# Side-chain swaps in an antibody Fv against a nucleotidyltransferase domain protein

The target is a polymerase beta nucleotidyltransferase domain-containing protein from Campylobacterota.

Target sequence: MEKYLNCIKELMNQYQKDGIEIIGLFGSVARGDDDIGSDIDIAYKINYDKFFSIYKDGFSQILRLEEIKEELQKRLHKKVDFVPFNEKIKNEIIYI

Starting Fv, numbered sequentially along each chain: VH: QVQLVESGGGVVQPGRSLRLSCASSGFTYSFSLMHWVRQPPGKGLEWVAFIGFDEYPQYYSDSVKGRFTISRDNSKNTVYLQMNSLRAEDTALYYCAREFFDSATKAFRHYWGQGTLVTVSS VL: EIVLTQSPSSLSASVQDRVTITCRASQVVDTAVAWFQQKPGKAPKLLIYATNRLQSGVPSRFRGSGSGTDFTLTISSLQPEDFATYYCQQDYTHPYTFGGGTKVDIK

Co-folded model of the target and the binder:
Amino acid sequence: MEKYLNCIKELMNQYQKDGIEIIGLFGSVARGDDDIGSDIDIAYKINYDKFFSIYKDGFSQILRLEEIKEELQKRLHKKVDFVPFNEKIKNEIIYI
Amino acid sequence: QVQLVESGGGVVQPGRSLRLSCASSGFTYSFSLMHWVRQPPGKGLEWVAFIGFDEYPQYYSDSVKGRFTISRDNSKNTVYLQMNSLRAEDTALYYCAREFFDSATKAFRHYWGQGTLVTVSS
Amino acid sequence: EIVLTQSPSSLSASVQDRVTITCRASQVVDTAVAWFQQKPGKAPKLLIYATNRLQSGVPSRFRGSGSGTDFTLTISSLQPEDFATYYCQQDYTHPYTFGGGTKVDIK
């Protein structure tokens, strides 16, 4: 788990400049009961004022989120579920 | 193939309410933006409401602000439009539309349903 | 809200004609303009987004151009399947808005 947190922390600042805030990890990796086949569940929030000021149409907004997910997958060497923050996961997040 | 299916339209009297649904099928969950767009019979397109990648943000046209509420349930791949205090000028075919990136084909998509007709008359 | 004015409201053209439709925004919308095609009894279909990006599967005879407030959809050689109504849309700022439409008829 610590290796995943360190990798994500290296990337967070560039995402935050776009208005995408990484909140933390959740799911099996966060609980410590993951296996080789486990996905990494990452929670995010959007500062919409900032994000929409940079990405002015639906295409560019959607593409940026897909690019971030793909970059996280490449850097972590695992499938990533990139999920908006919500009440269901609030209490299981390991916050960054 | 991605499909969007609207439902919940009908004939109602002014001042009444309707709830429209738009169910999506044929793709896995991804980042998507959802819209309601309406078209009065014989007239052009009018954008109605927008909902972001989750419950927020929500935006409305001035003509429906305060009367209509958009919502989404991502676990059901469904977006809703709650329409209150309906007026004759709300009579239209209501489309839902979904913007998303199709990762299988690496293509941006902007798909529409077939629409559901709402008629408001006394 | 941003008003989009399309010109002309209708036109008649023959197969293989070059067709030009304009869309003028009441405020600067940068490049955030899309074009949709609608045939009778059908839902709209995206042709062009972000002013000049061709949607996948749309023939290359469709071309979008412009910036700021003035935008154009051009069909370089009109085909029988292109007789439809065309709408521009700005997605620069909420509320999003559509133009009034341009009906392209035979002859």
């Amino acid at each position: 788990m610590e290796k995943y947190l360190n990798c994500i922390k290296e990337l967070m600042n560039q995402y935050q400049k776009d208005g995408i805030e990484i909140i933390g990890l959740f799911g099996s990796v966060a609980r410590g009961d993951d296996d080789i086949g486990s996905d990494i569940d990452i929670a995010y929030k959007i500062n919409y004022d900032k994000f929409f000021s940079i990405y002015k149409d639906g295409f560019s907004q959607i593409l940026r989120l897909e690019e971030i997910k793909e970059e996280l997958q490449k850097r972590l060497h695992k499938k990533v579920d990139f999920v908006p923050f919500n009440e269901k996961i609030k209490n299981e997040i390991i916050y960054i | 193939q991605v499909q969007l299916v609207e439902s919940g339209g009908g004939v109602v009297q002014p001042g009444r309410s309707l709830r429209l649904s738009c169910a999506s099928s044929g793709f896995t969950y991804s980042f998507s933006l959802m819209h309601w767009v309406r078209q009065p019979p014989g007239k052009g397109l009018e954008w109605v409401a927008f909902i972001g990648f989750d419950e927020y943000p929500q935006y409305y046209s001035d003509s429906v602000k305060g009367r209509f509420t958009i919502s989404r349930d991502n676990s059901k791949n469904t977006v809703y439009l709650q329409m209150n205090s309906l007026r004759a000028e709300d009579t239209a075919l209501y489309y839902c539309a979904r913007e998303f990136f199709d990762s299988a084909t690496k293509a941006f998509r902007h798909y529409w349903g077939q629409g559901t007709l709402v008629t408001v008359s006394s | 809200e941003i008003v989009l004015t399309q010109s002309p409201s209708s036109l008649s053209a023959s197969v293989q004609d070059r067709v030009t439709i304009t869309c003028r925004a009441s405020q600067v919308v940068d490049t955030a303009v899309a074009w949709f095609q609608q045939k009778p009894g059908k839902a709209p279909k995206l042709l062009i987004y972000a002013t000049n990006r061709l949607q996948s599967g749309v023939p290359s005879r469709f071309r979008g151009s412009g910036s700021g407030t003035d935008f154009t959809l051009t069909i370089s050689s009109l085909q029988p399947e292109d007789f439809a109504t065309y709408y521009c849309q700005q997605d620069y700022t909420h509320p999003y808005t559509f133009g009034g439409g341009t009906k392209v008829d035979i002859k």

All structures and binding outcomes here come from a model, and none has been measured.

1. Introduced into the parent sequence (the best design so far, initially the starting Fv), heavy-chain Glu99Tyr severely impairs predicted binding. The glutamate, in CDR-H3, only grazes target Gly58, Phe59 and Ile62, and with tyrosine there the model finds no reliable pose. A bulky ring may not fit, although such light contacts do not establish the cause.

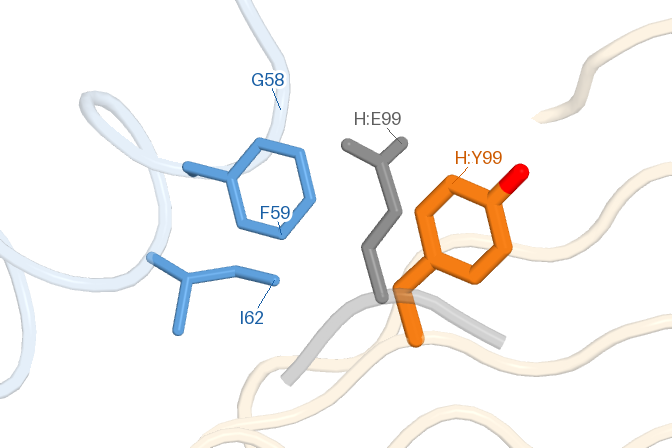
Heavy-chain Glu99Tyr, with the old side chain in gray, the new one in orange, and target Gly58, Phe59 and Ile62 in blue. Dashes in these pictures mark polar contacts in a single prediction; the text follows the consensus of the predictions, so the two can differ.

2. Modelled engagement of the target wanes sharply in the mutant combining heavy-chain Phe31Leu with light-chain Tyr49Phe. In the parent sequence, Phe31 of CDR-H1 nestles against target Tyr44, Leu65, Glu66, Lys69 and Phe82, while the framework residue Tyr49 rests on target Phe59. The mutant cannot be placed with confidence. Losing the ring at one site, the hydroxyl at the other, or both could be responsible.

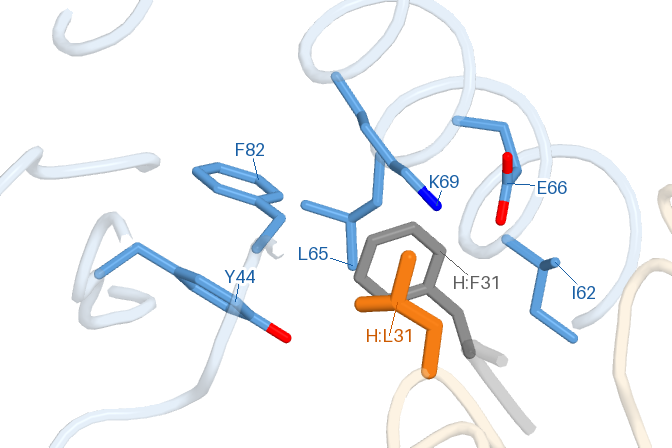
Heavy-chain Phe31Leu among target Tyr44, Ile62, Leu65, Glu66, Lys69 and Phe82.

3. For heavy-chain Pro57Val with light-chain Ala32Trp, computed affinity shows a steep decline from the parent sequence. The CDR-H2 proline lies against target Tyr48 and Phe52, and the CDR-L1 alanine just reaches target Lys56. No dependable complex emerges after the swaps. A branched valine might disturb its loop, or a large tryptophan might crowd the interface, but the two effects cannot be separated.

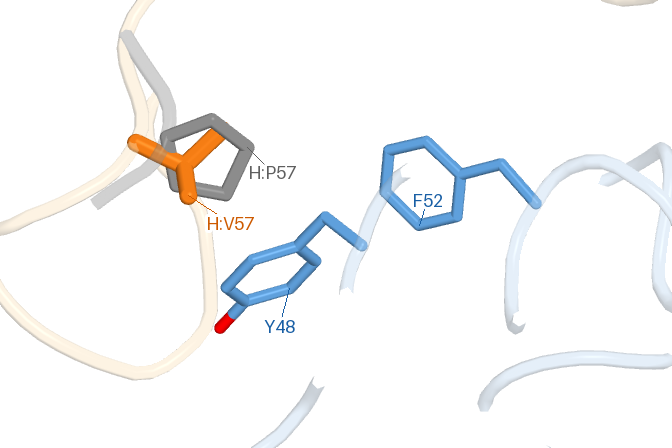
Heavy-chain Pro57Val, laid onto the parent's pose, beside target Tyr48 and Phe52.

4. Given heavy-chain Phe53Tyr and light-chain Asp91Glu, the model expects greatly diminished binding. Phe53 of CDR-H2 occupies a mostly nonpolar patch formed by target Ile46, Gln61, Ile62 and Leu65, and Asp91 of CDR-L3 lies against target Asp57. Burying a hydroxyl without a hydrogen-bond partner is costly, which could count against tyrosine. With two swaps and no trustworthy pose, that remains a conjecture.

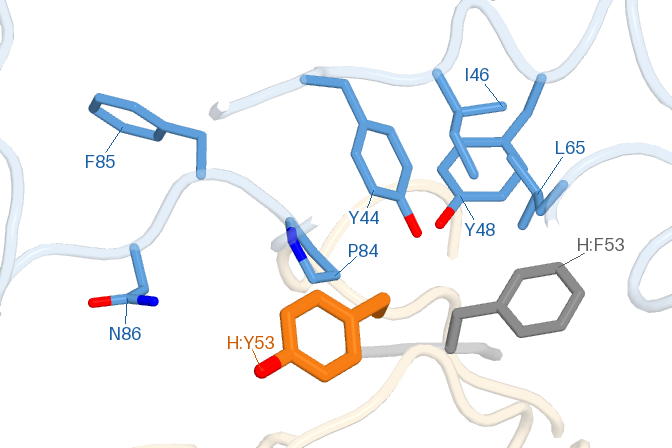
Heavy-chain Phe53Tyr with target residues including Tyr44, Ile46, Tyr48, Leu65 and Pro84.

5. The thing to know about heavy-chain Phe100Tyr with heavy-chain Arg109Tyr is that the pair leaves the predicted interaction about where it was. Both sit in CDR-H3. Either ring at position 100 merely brushes target Ile62, and neither residue at 109 makes a lasting contact, which probably explains the tolerance. The parent sequence is kept.

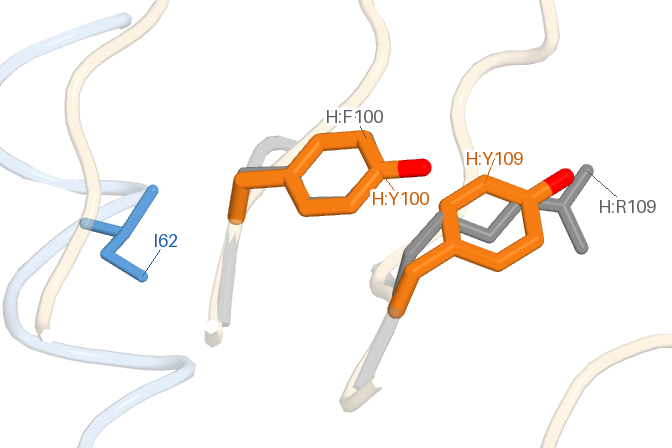
Heavy-chain Phe100Tyr and Arg109Tyr, shown with target Ile62.

6. Made alone in the parent sequence, the heavy-chain Phe31Val swap greatly impairs modelled binding. Phenylalanine spans target Tyr44 and Phe82, on strands, and the helical residues Leu65, Glu66 and Lys69, whereas the valine mutant has no convincing pose. This swap isolates position 31 and suggests that hydrophobicity is not enough: the site seems to need the reach and flat face of a ring. The leucine of mutant 2 fits that reading.

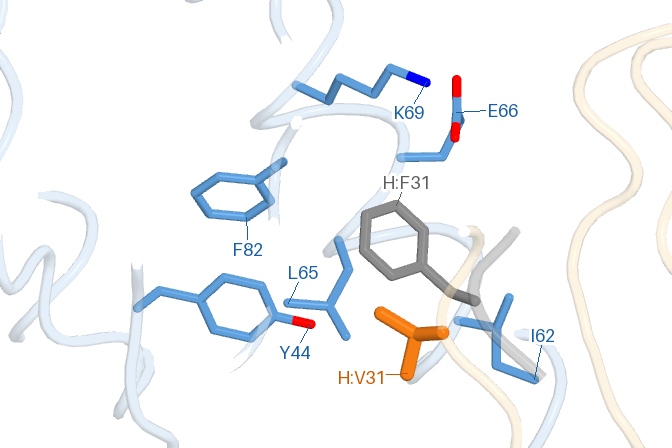
Heavy-chain Phe31Val among target Tyr44, Ile62, Leu65, Glu66, Lys69 and Phe82.

7. Predicted engagement falls steeply in the mutant carrying heavy-chain Phe53Trp and heavy-chain Tyr56Leu. Within CDR-H2, the parent's Phe53 fits against target Ile46, Gln61, Ile62 and Leu65, and its Tyr56 makes a backbone hydrogen bond with target Tyr48. The model cannot settle on a complex for the mutant. Both larger aromatics at 53 appear in poor mutants, hinting at a snug site, but each comes with a second swap.

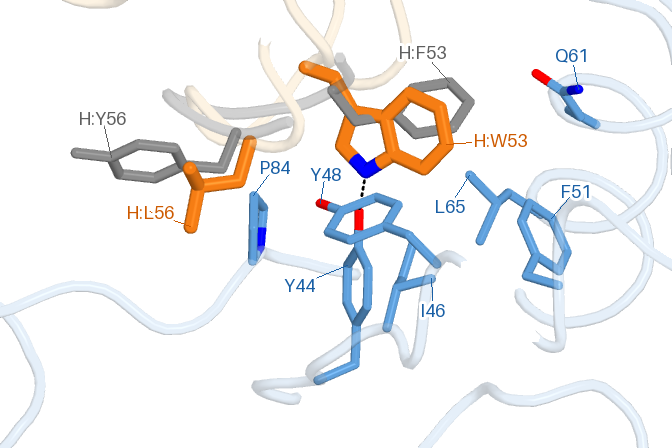
Heavy-chain Phe53Trp and Tyr56Leu with target residues including Ile46, Tyr48, Phe51, Gln61 and Leu65.

8. For heavy-chain Phe100Met, computed affinity shows no real departure from the parent sequence. Methionine skims target Ile62 just as phenylalanine does, so a ring appears unnecessary here. Heavy-chain Phe108 picks up packing against the same isoleucine without evident benefit, and the swap is not carried forward.

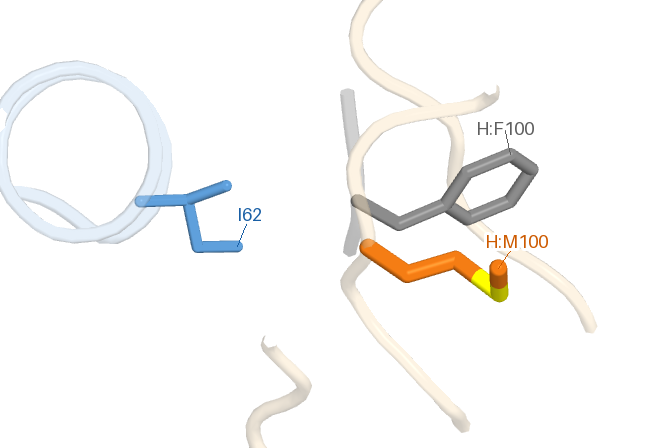
Heavy-chain Phe100Met beside target Ile62.

9. Given light-chain Tyr49Trp, the model expects much weaker binding. Tyrosine leans on target Phe59, while the tryptophan mutant yields no reliable arrangement of the two proteins. The larger indole may not fit, or the tyrosine hydroxyl may matter. A framework position can evidently be as sensitive as one in a CDR.

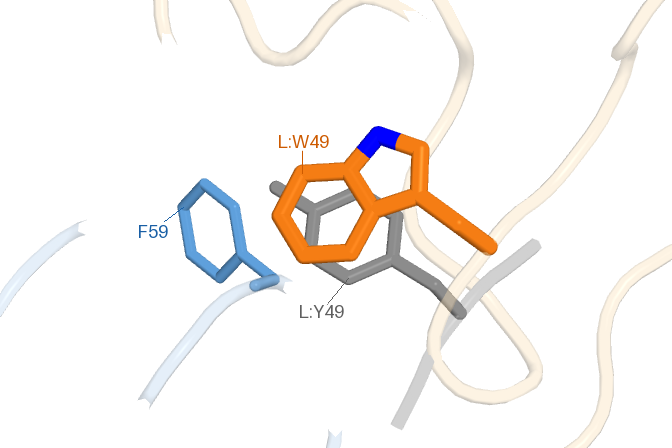
Light-chain Tyr49Trp beside target Phe59.

10. The main point about heavy-chain Glu99Gly with light-chain Tyr49Gln is that the pair greatly weakens the predicted interaction. Glycine stays marginally in touch with target Ile62 but loses the glutamate's slight contacts with Gly58 and Phe59. Glutamine still meets target Phe59. The mutant even gains packing between heavy-chain Leu33 and target Gly58, and a hydrogen bond between heavy-chain Asp54 and target Tyr48, so the contacts explain the result poorly. Glycine may loosen CDR-H3, or an amide may be a poor substitute for a ring.

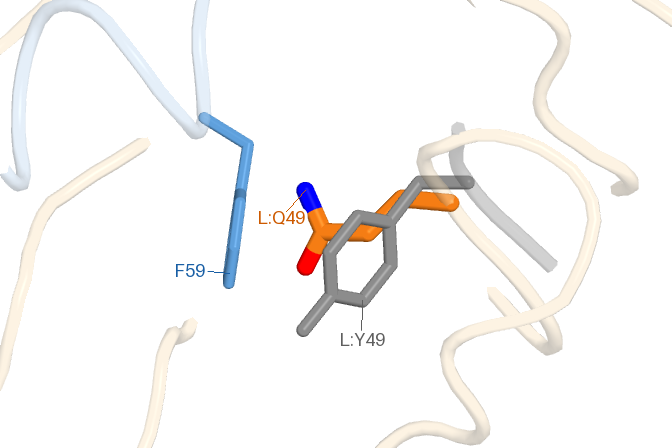
Light-chain Tyr49Gln beside target Phe59.

11. Swapped into the parent sequence together, heavy-chain Tyr29Phe and heavy-chain Leu33Thr badly impair predicted binding. Both are in CDR-H1, where Tyr29 has no stable contact with the target and Leu33 presses on target Ile62. The mutant's pose is uncertain. Suspicion falls on the shorter, more polar threonine facing a hydrophobic partner, though neither swap is tested alone.

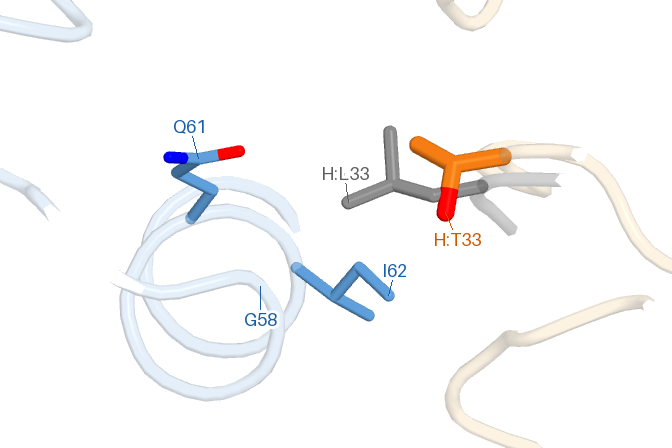
Heavy-chain Leu33Thr with target Gly58, Gln61 and Ile62.

12. Modelled engagement persists almost unchanged in the mutant with heavy-chain Phe100Met and light-chain Ala50Gly. Before and after, position 100 grazes target Ile62, and position 50, in CDR-L2, grazes target Asp57. Elsewhere, heavy-chain Asp54 gains a hydrogen bond to target Tyr48, heavy-chain Lys106 a salt bridge with target Glu70, and heavy-chain Phe108 packing against target Ile62. Added contacts need not improve predicted affinity, perhaps because polar groups must shed water to pair. The parent sequence stays.

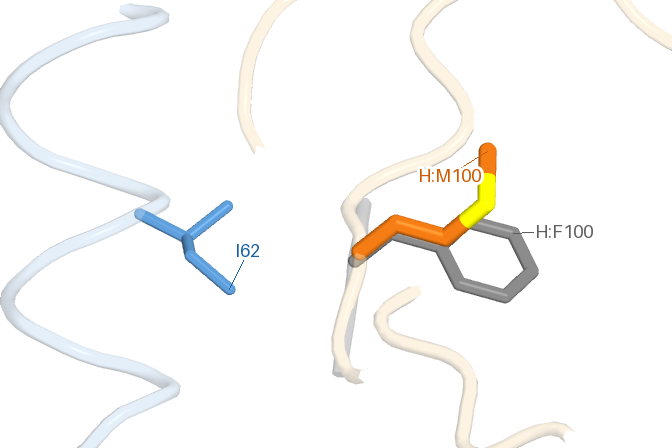
Heavy-chain Phe100Met, shown with target Ile62.

13. For heavy-chain Phe101Pro, computed affinity drops far below that of the parent sequence. This CDR-H3 phenylalanine lies along target Leu63 and Glu66, on a helix, and the proline mutant cannot be positioned reliably. Proline offers less reach, restricts the backbone and removes an amide hydrogen, so the loss may reflect loop shape as well as packing.

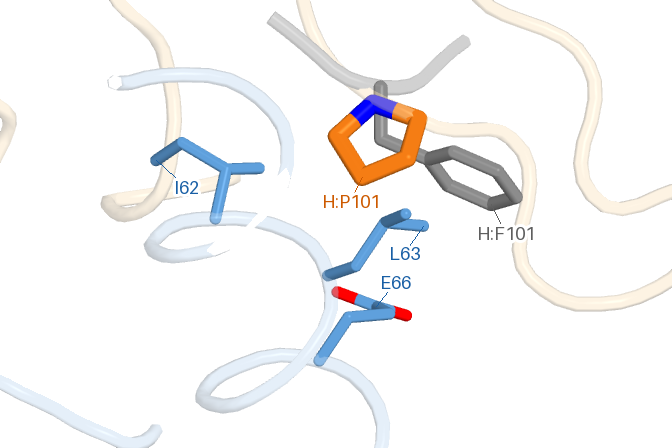
Heavy-chain Phe101Pro with target Ile62, Leu63 and Glu66.

14. Given heavy-chain Tyr29Phe and heavy-chain Phe108Tyr, the model expects improved binding. Position 29 still makes no steady contact. In CDR-H3, the ring at 108 shifts from target Gly58 and Phe59 to Phe59 and Ile62. Heavy-chain Leu33 now covers target Gly58, light-chain Asp91 hydrogen-bonds to that glycine's backbone, and heavy-chain Asp54 hydrogen-bonds to target Tyr48. The tyrosine may seat the loops better, but an indirect effect from position 29 cannot be excluded. Both swaps enter the parent sequence.

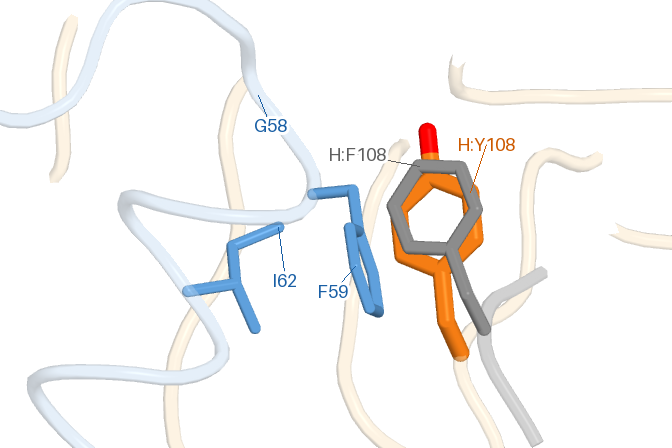
Heavy-chain Phe108Tyr with target Gly58, Phe59 and Ile62.

15. The thing to know about heavy-chain Pro57Ala is that it strengthens the predicted interaction. Alanine keeps the contact with target Tyr48 but gives up Phe52, and the backbone hydrogen bond with target Tyr48 passes from heavy-chain Tyr56 to heavy-chain Asp54. A small residue free of proline's constraint plausibly lets CDR-H2 settle differently. Valine also removes the proline in mutant 3, but it is branched and comes with a second swap. Ala57 joins the parent sequence.

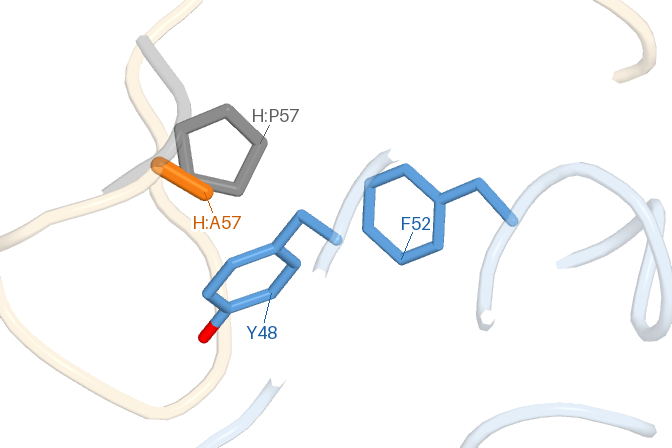
Heavy-chain Pro57Ala beside target Tyr48 and Phe52.

16. Introduced into this parent sequence, heavy-chain Phe101Ile and light-chain Asp91Glu boost predicted binding. Phe101 by now packs only against target Glu66, whereas isoleucine reaches Phe59, Ile62, Leu63 and Glu66. The light-chain swap trades packing on target Asp57 and the hydrogen bond to Gly58 for glancing contacts with Lys56, Asp57 and Gly58. Heavy-chain Leu33 also gains target Gln61, and heavy-chain Phe53 gains target Phe51. A branched aliphatic side chain may suit this hydrophobic helix face, although the credit belongs to the pair. Both swaps are kept.

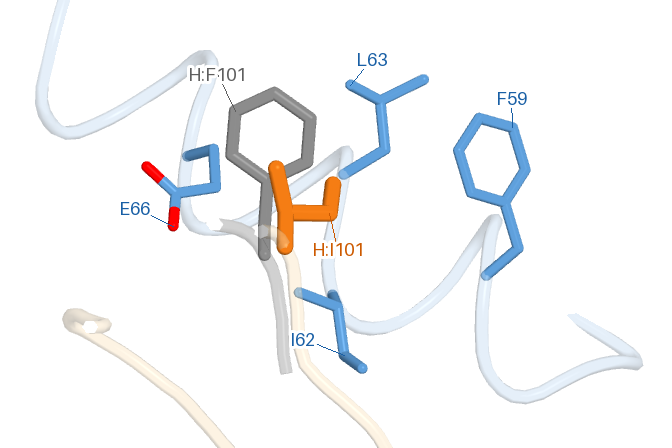
Heavy-chain Phe101Ile with target Phe59, Ile62, Leu63 and Glu66.

Mutant 16 is the best design overall and is predicted to bind far better than the starting Fv. It carries heavy-chain Tyr29Phe, Pro57Ala, Phe101Ile and Phe108Tyr, with light-chain Asp91Glu.

Final sequence: VH: QVQLVESGGGVVQPGRSLRLSCASSGFTFSFSLMHWVRQPPGKGLEWVAFIGFDEYAQYYSDSVKGRFTISRDNSKNTVYLQMNSLRAEDTALYYCAREFIDSATKAYRHYWGQGTLVTVSS VL: EIVLTQSPSSLSASVQDRVTITCRASQVVDTAVAWFQQKPGKAPKLLIYATNRLQSGVPSRFRGSGSGTDFTLTISSLQPEDFATYYCQQEYTHPYTFGGGTKVDIK

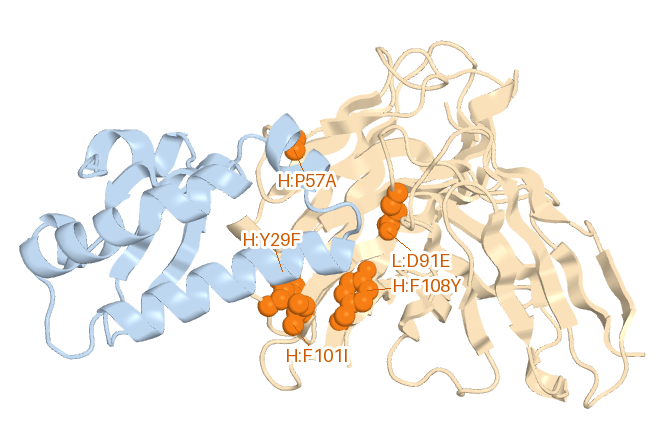
The whole final complex, with the target in pale blue, the binder in pale orange and the side chains that differ from the start as orange spheres.

The predictions favor a largely hydrophobic interface carried by the heavy chain. Its Phe31 supplies a ring against target Tyr44, Leu65 and Phe82, and its Phe53 fills the patch around target Ile46, Phe51 and Leu65. The target helix bearing Phe59, Ile62 and Leu63 is best matched by aliphatic side chains at heavy-chain 33 and 101 and by tyrosines at heavy-chain 108 and light-chain 49. Target Tyr48 is served by a hydrogen-bonding aspartate at heavy-chain 54 and a small alanine at 57. Heavy-chain Phe50 and Tyr59 and light-chain His94 meet target Phe52, though no swap tests them.

On the evidence of single swaps, the predictions disfavor valine at heavy-chain 31, tyrosine at 99 and proline at 101, as well as tryptophan at light-chain 49. Paired swaps warn, less certainly, against enlarging heavy-chain Phe53 or making heavy-chain Leu33 small and polar. Heavy-chain positions 100 and 109 tolerate the changes tried but offer no predicted gain.